# Side-chain replacements in a minibinder against RsbW

## The covered surface

The binder covered a mostly helical surface of the serine/threonine-protein kinase RsbW from Pseudonocardiaceae. An acidic helix with an exposed leucine ran through the site, accompanied by a small patch of valines and a hydrophobic stretch bearing a phenylalanine.

Target sequence: MSEQRQHVEIDSRDDIELRLGADVVHLPIVRSVAANIAMRADFDLDAISDLELAVDEACATLIALAAAESILGCRFTIGSDEIAVTASVRSDHTEAANTSSFGWQVLNTLTDSAVTWSEPDGVGSGQHLVSIGLSKRRPVVAG

Starting minibinder, 65 residues: SDEEMRAMLIPAIRELEAEVEALEEDDDDDDEEEREKEILMLKREIDILEQLLERVERRMRRRAQ

Here is the predicted structure of the unmutated complex.
């Protein structure tokens, strides 16, 4: 009996969230946080580097879409065998990020999963919340 | 494939470098703050692609052993 699908770690106390101006000058902070999180979760050096670069690329993509004065939100969910990242900005565009772009290919190469979506942002109706979700899984030990 | 990724990365990096050079040559202007942000964004993308290229080339070298 017990339990089989109740061990998903959705406790917000384990999540780390950054909220910064949507500006590329802040991305070194986001990269440093991503690297620290992956290192503390005992990911290997290649995976740490991959996540760091993927977060930078995803956030830069969102910043290019961000409405004036928008805030970049970047939330890290630390699970038992993966790190998930959800980044978002408010945008005047109605569609999610372009998944046919070369930058999207870079994200897919660096991560185990990359997705994007868009949803109306409150009442204003002229803006949408555009998000990119990434995941990087802990490698299975080969031996 | 690593070979396909390498083949795409090399010209992408060269194109971004050319964009940076064009922006740096255009000193005349008015919207210097916007141009500086664009240069910064392009340089960061170049850095990401160069690191990815090195990872890809390292993997290709290991397979060739």
């Amino acid at each position: 009996m017990s339990e089989q699908r109740q061990h998903v770690e959705i406790d917000s106390r384990d999540d780390i969230e950054l909220r910064l101006g949507a500006d590329v000058v802040h991305l070194p902070i986001v990269r440093s946080v991503a690297a620290n999180i992956a290192m503390r979760a005992d990911f290997d050096l290649d995976a740490i580097s991959d996540l760091e670069l993927a977060v930078d690329e995803a956030c830069a993509t969102l910043i290019a879409l961000a409405a004036a004065e928008s805030i970049l939100g970047c939330r890290f969910t630390i699970g038992s065998d993966e790190i998930a990242v959800t980044a978002s900005v408010r945008s005047d565009h109605t569609e999610a990020a372009n998944t046919s772009s070369f930058g999207w290919q870079v994200l897919n190469t660096l991560t185990d999963s990359a997705v994007t979506w868009s949803e109306p942002d409150g009442v204003g109706s002229g803006q949408h919340l555009v998000s990119i979700g990434l995941s990087k899984r802990r490698p299975v030990v080969a031996g | 494939s690593d070979e396909e990724m390498r083949a795409m990365l090399i010209p992408a990096i060269r194109e971004l470098e050319a964009e940076v050079e064009a922006l740096e040559e255009d000193d005349d202007d008015d919207d210097e703050e916007e141009r500086e942000k664009e240069i910064l964004m392009l340089k960061r993308e170049i850095d990401i692609l160069e690191q990815l290229l090195e990872r890809v080339e390292r993997r290709m070298r290991r397979r060739a052993q």

All structures were modeled rather than measured, and every effect on binding should be read as a prediction drawn from them.

At the start, the binder's second helix supplied most contacts. Its L40 and M41 lay against the patch formed by target V24 and V25, while its R44, I48, Q51, R55 and R58 followed the acidic helix, spanning target D46 to E57. Binder M8, L9 and A12, on the first helix, joined L49 around target F102. Each round was made from, and compared with, the best design so far.

## The acidic helix and target F102

Round 1 introduced Q51R in the second helix and was predicted to strengthen binding. Glutamine had only rested against target L53. Arginine kept that contact and added a hydrogen bond to target S49 and a salt bridge with target E52. These polar interactions apparently outweighed its closeness to the positive charge of target R31. Q51R was carried forward.

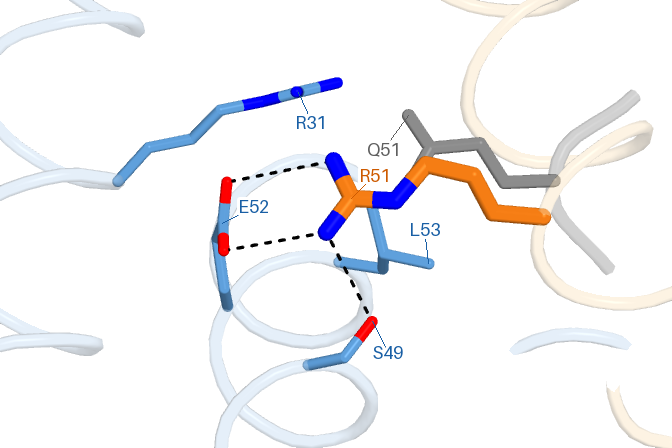
Q51R beside target R31, S49, E52 and L53, with the old side chain in gray, the new one in orange and the target's residues in blue. Throughout, dashed lines are the polar contacts of just the one model drawn; some don't hold up in repeat predictions, and the text doesn't count them.

In round 2, the predicted effect of L49A/R55K/R63A was negative, and the set was dropped. Alanine gave up the packing of binder L49 against target F102 and V106. Lysine kept the salt bridge from R55 to target D50 but not that to D46, which binder R58 also lost. Position 63 made no lasting contact in either form. Lost hydrophobic cover and reduced charge pairing could each have contributed.

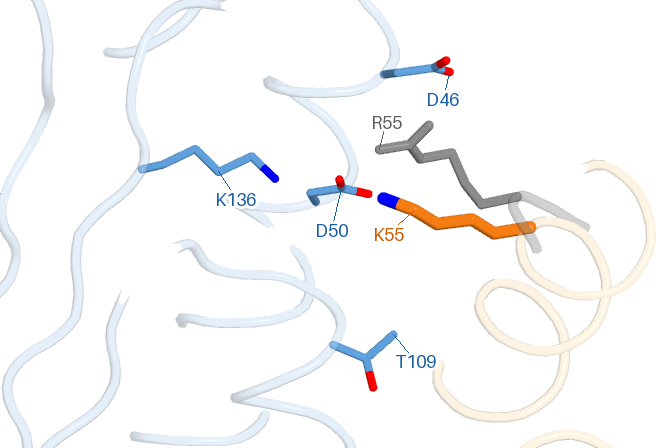
R55K with target D46, D50, T109 and K136.

L16F/K43S, in round 3, was predicted to be beneficial. L16, on the binder's first helix, had made no persistent contact, whereas phenylalanine reached target F102. Position 43 stayed off the target, and binder R44 gained a salt bridge with target E57. Packing between aromatic rings was a plausible cause, although neither replacement was tested alone. Both were retained.

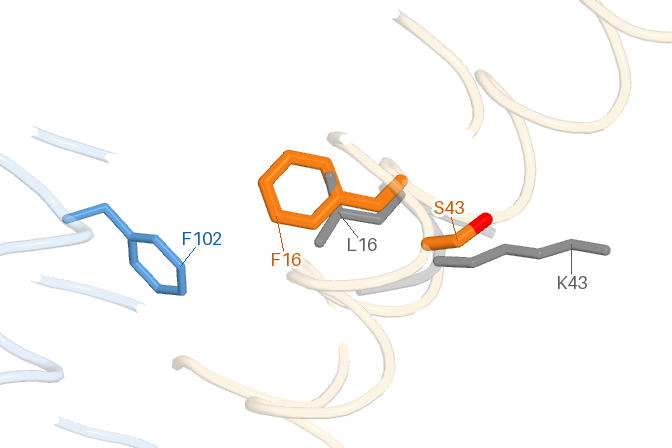
L16F and K43S with target F102.

Round 4 combined L40I/L49R, giving a design expected to be a much weaker binder. Isoleucine lost the contacts of L40 with target V24 and V25, and arginine at 49 left target F102 and only grazed target E57. The loss of hydrophobic packing at separate parts of the site probably mattered, but the share of each replacement was unresolved. The pair was discarded.

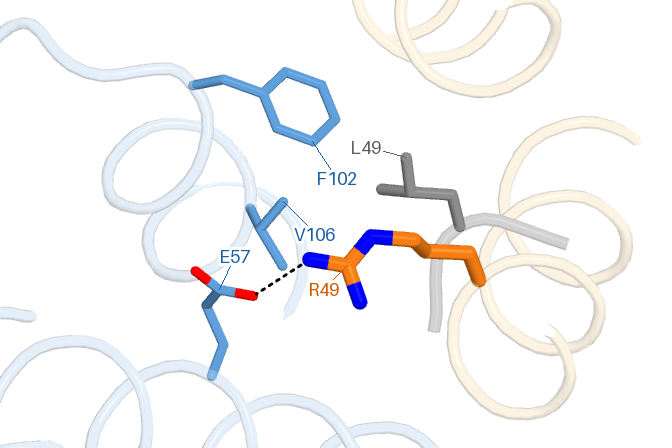
L49R with target E57, F102 and V106.

E45Q/R55K, in round 5, was predicted to be strongly deleterious and was not kept. Glutamine removed a negative charge near target E57, which might have seemed helpful, yet the salt bridge from binder R44 to E57 disappeared. Lysine at 55 again paired with target D50 but not D46, and it lay near the like charge of target K136. Any relief of repulsion at position 45 was evidently too small to compensate.

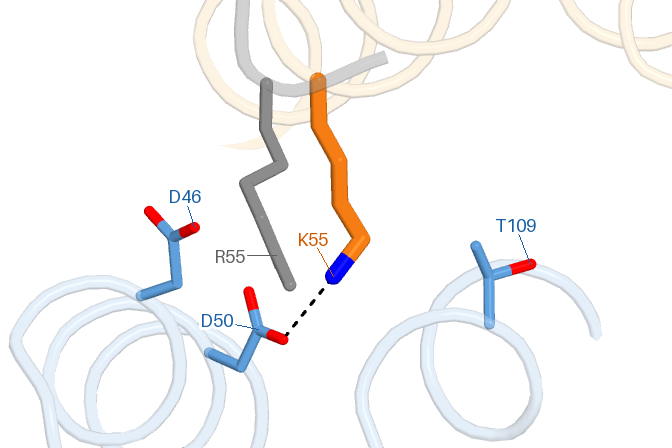
R55K with target D46, D50 and T109.

Round 6 tested L49R/R55K/R63A, which left the design far less likely to bind, by the model. This time R49 remained against target F102, K55 bridged to target D46 and D50, and position 63 stayed clear of the target. Binder L40 lost its contact with target V24, but the contacts did not readily explain so large an effect. Placing a charge against a hydrophobic patch may have been costly. All three replacements were dropped.

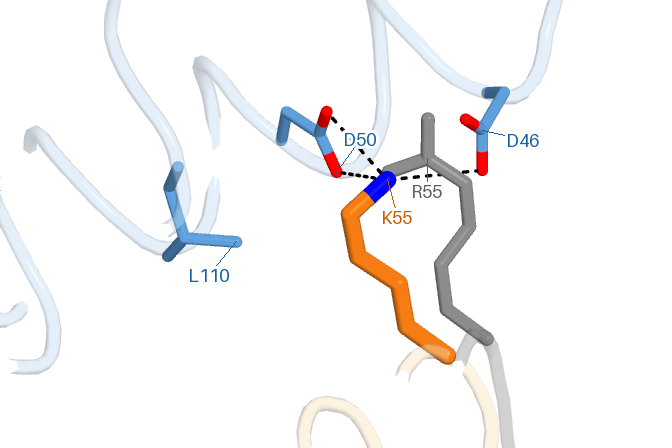
R55K with target D46, D50 and L110.

## The binder's loop

D30E, in round 7, was predicted to be neutral. Neither side chain held a contact with the target from this loop between the helices, and the charge was unchanged. The best design so far kept D30.

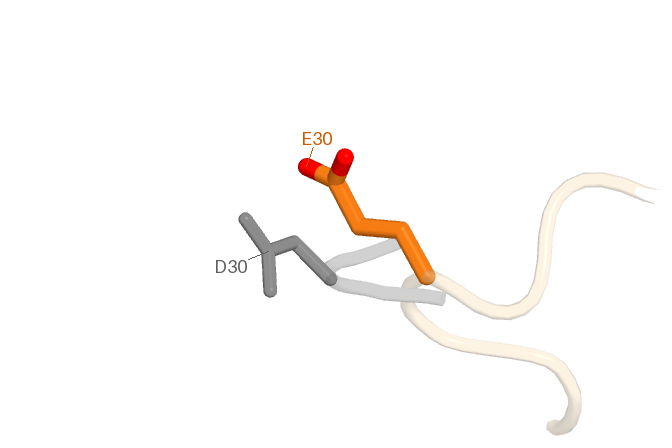
D30E in the binder's loop, with no target residue near enough to be drawn.

## Around target L53

Round 8 made the single replacement R51N, which was predicted to weaken binding. Asparagine still lay against target L53 but lost the hydrogen bond to target S49 and the salt bridge with E52. A short, neutral amide presumably lacked the reach and charge for these partners, and R51 stayed.

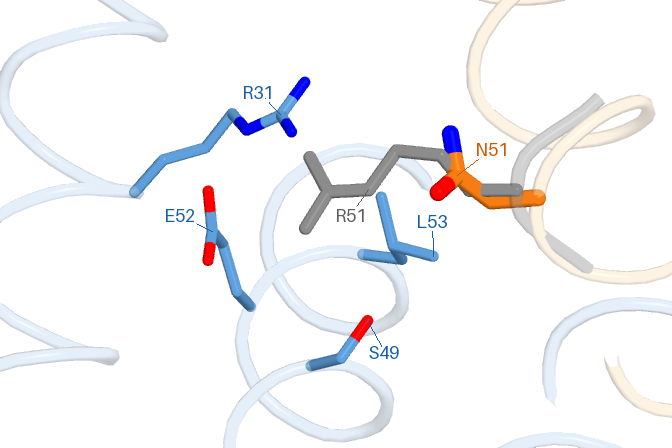
R51N with target R31, S49, E52 and L53.

For I48L, in round 9, the predicted effect was strongly negative. Leucine touched the same target residues as isoleucine, namely L53, D56 and E57. Nearby, however, binder R44 lost its salt bridge with target E57, and binder D47 lost its own with target R31. Because these side chains differ in branching rather than size, the result suggested that the shape of isoleucine helped seat the helix and align its charged neighbors. I48 was retained.

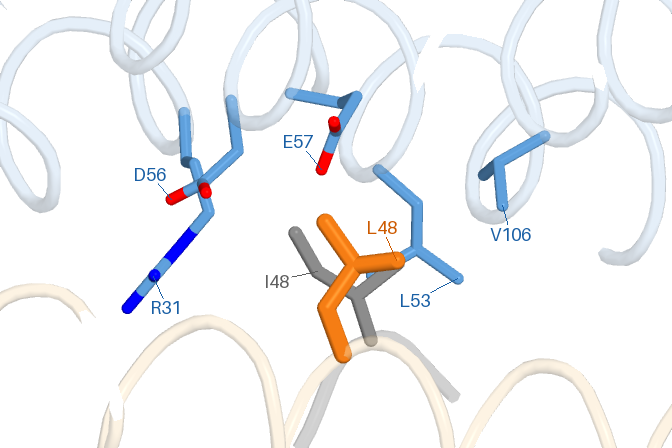
I48L with target R31, L53, D56, E57 and V106.

## The patch at target V24 and V25

Round 10 brought P11A/E21R/L40I, and the resulting design was expected to be a weaker binder. Positions 11 and 21, on the first helix, had no stable target contact before or after. L40 had covered target V24 and V25, whereas isoleucine only brushed V24. That was the visible loss, though effects of the other replacements on the binder's fold could not be excluded. The set was not adopted.

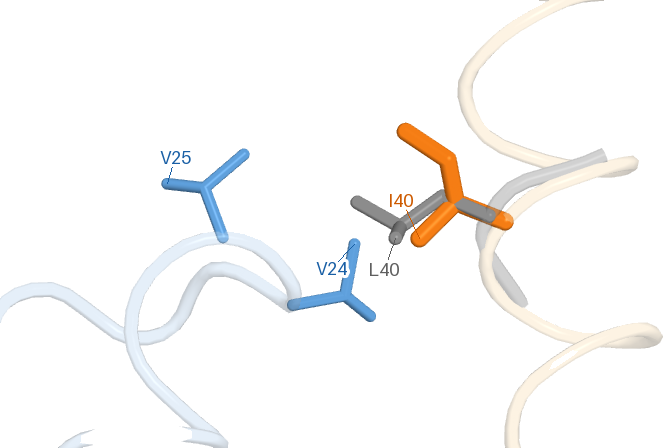
L40I with target V24 and V25.

L40V alone, in round 11, was predicted to weaken binding greatly and was rejected. Valine no longer held target V24 or V25, and the salt bridges from binder K37 to target D23 and from binder R44 to target E57 were also lost. The shorter side chain probably failed to reach the patch, loosening this end of the helix.

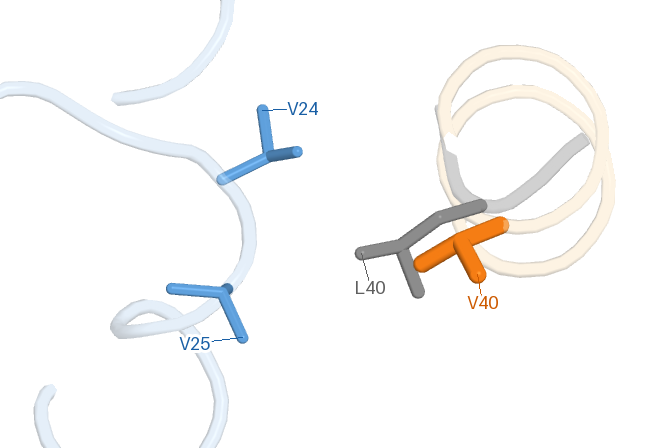
L40V with target V24 and V25.

With L40E/L49E, in round 12, the model made binding much less likely. Neither glutamate kept the contacts of the leucine it replaced, with target V24 and V25 at position 40 and target F102 at position 49. Carboxylates are poor partners for nonpolar surfaces, and added negative charge may also have been unfavorable near the acidic helix. Both leucines remained in the best design so far.

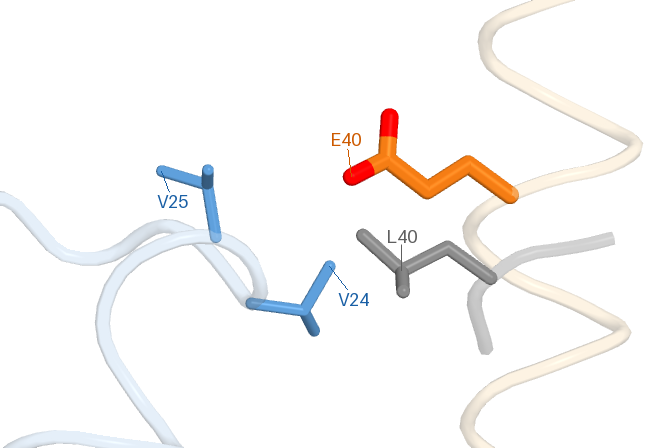
L40E with target V24 and V25.

## Along the acidic helix and the stretch from target F102 to L110

Round 13 restored the starting residue through R51Q and was predicted to be deleterious. Like asparagine, glutamine kept the contact with target L53 and lost those with target S49 and E52. The result mirrored round 1 in a later background and supported the value of arginine, which was kept.

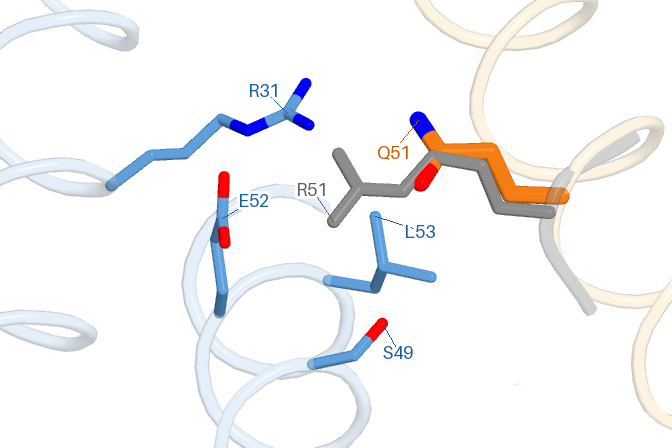
R51Q with target R31, S49, E52 and L53.

In round 14, E17K/L40I/L52M had a positive predicted effect. Binder L52 had touched only target T109 in the best design so far, while the longer, flexible methionine lay against target V106, T109 and L110. Isoleucine at 40 held target V24 but not V25, position 17 stayed off the target, and binder R55 gained a hydrogen bond to the backbone of target D46. Broader packing by methionine was a likely contributor, although it was not isolated. L40I had also appeared in two unfavorable combinations, so it may merely have been tolerated. All three replacements were carried forward.

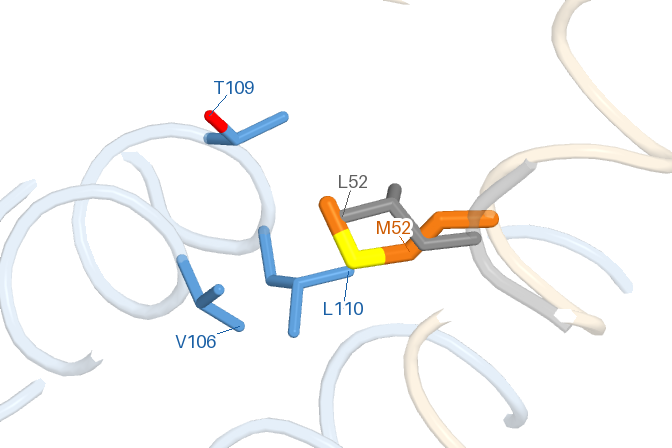
L52M with target V106, T109 and L110.

E45M/I48L, in round 15, was expected to give a much weaker binder and was set aside. Methionine removed the like charge near target E57 but made only glancing contact with target E57 and F102. Leucine at 48 kept target L53 and reached V106 while losing D56 and E57. The outcome agreed with that of I48L alone, leaving the effect of E45M unknown.

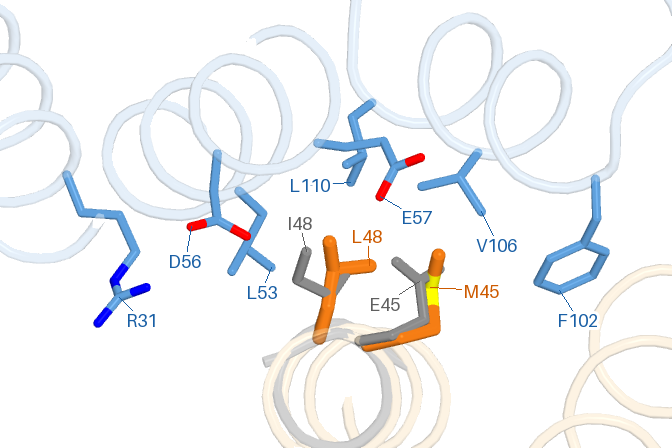
I48L and E45M with target R31, L53, D56, E57, F102, V106 and L110.

Round 16 introduced R55H, which was predicted to be highly deleterious. Arginine had formed salt bridges with target D46 and D50 and a hydrogen bond to the D46 backbone. Histidine instead lay against target D46, S49 and L53 and hydrogen-bonded to S49 and D50. The binder shifted on the target, and its F16, M41 and R44 lost their packing against target F102, V24 and D56, respectively. New contacts, including a salt bridge from binder R59 to target D50, apparently could not make up for a shorter, largely neutral side chain at 55. R55 was kept.

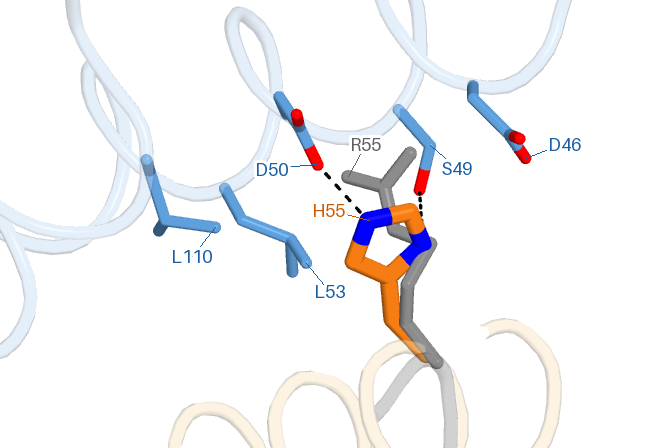
R55H with target D46, S49, D50, L53 and L110, the old binder laid onto the new pose.

## The whole interface

The best design overall came from round 14 and carried L16F/E17K/L40I/K43S/Q51R/L52M. It was expected to be a much stronger binder than the starting design, and its interface was modeled with confidence.

Final sequence: SDEEMRAMLIPAIREFKAEVEALEEDDDDDDEEEREKEIIMLSREIDILERMLERVERRMRRRAQ

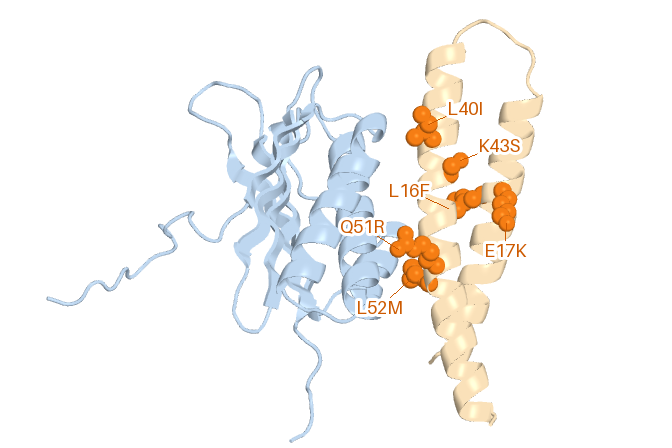
The final complex, with the target in pale blue, the binder in pale orange and the side chains that differ from the start as orange spheres.

Along the target's acidic helix, the predictions favored long, positively charged side chains: binder R51 facing target S49 and E52, R55 facing D46 and D50, and R44 facing D56 and E57. Single replacements supported arginine at 51 and 55, whereas the role of R44 was inferred from contacts alone. Amid these charges, binder position 48 favored isoleucine over leucine against target L53. Salt bridges from binder K37, D47 and R58 to target D23, R31 and D46, respectively, completed the polar contacts.

On the hydrophobic patches, the predictions favored nonpolar side chains with enough reach. These were binder F16 and L49, with M8 and A12, around target F102; M52 against target V106, T109 and L110; and leucine at 40, or isoleucine in the final combination, against target V24. The evidence for positions 16, 49 and 52 came only from combined replacements.

The predictions argued against valine at 40, leucine at 48, neutral amides at 51 and histidine at 55. Combinations that put a charge at 40 or 49, alanine at 49 or lysine at 55 also fared poorly. Overall, the models favored arginines that reached the acidic helix, flanked by closely fitted hydrophobic side chains where even a small change in length or branching could be costly.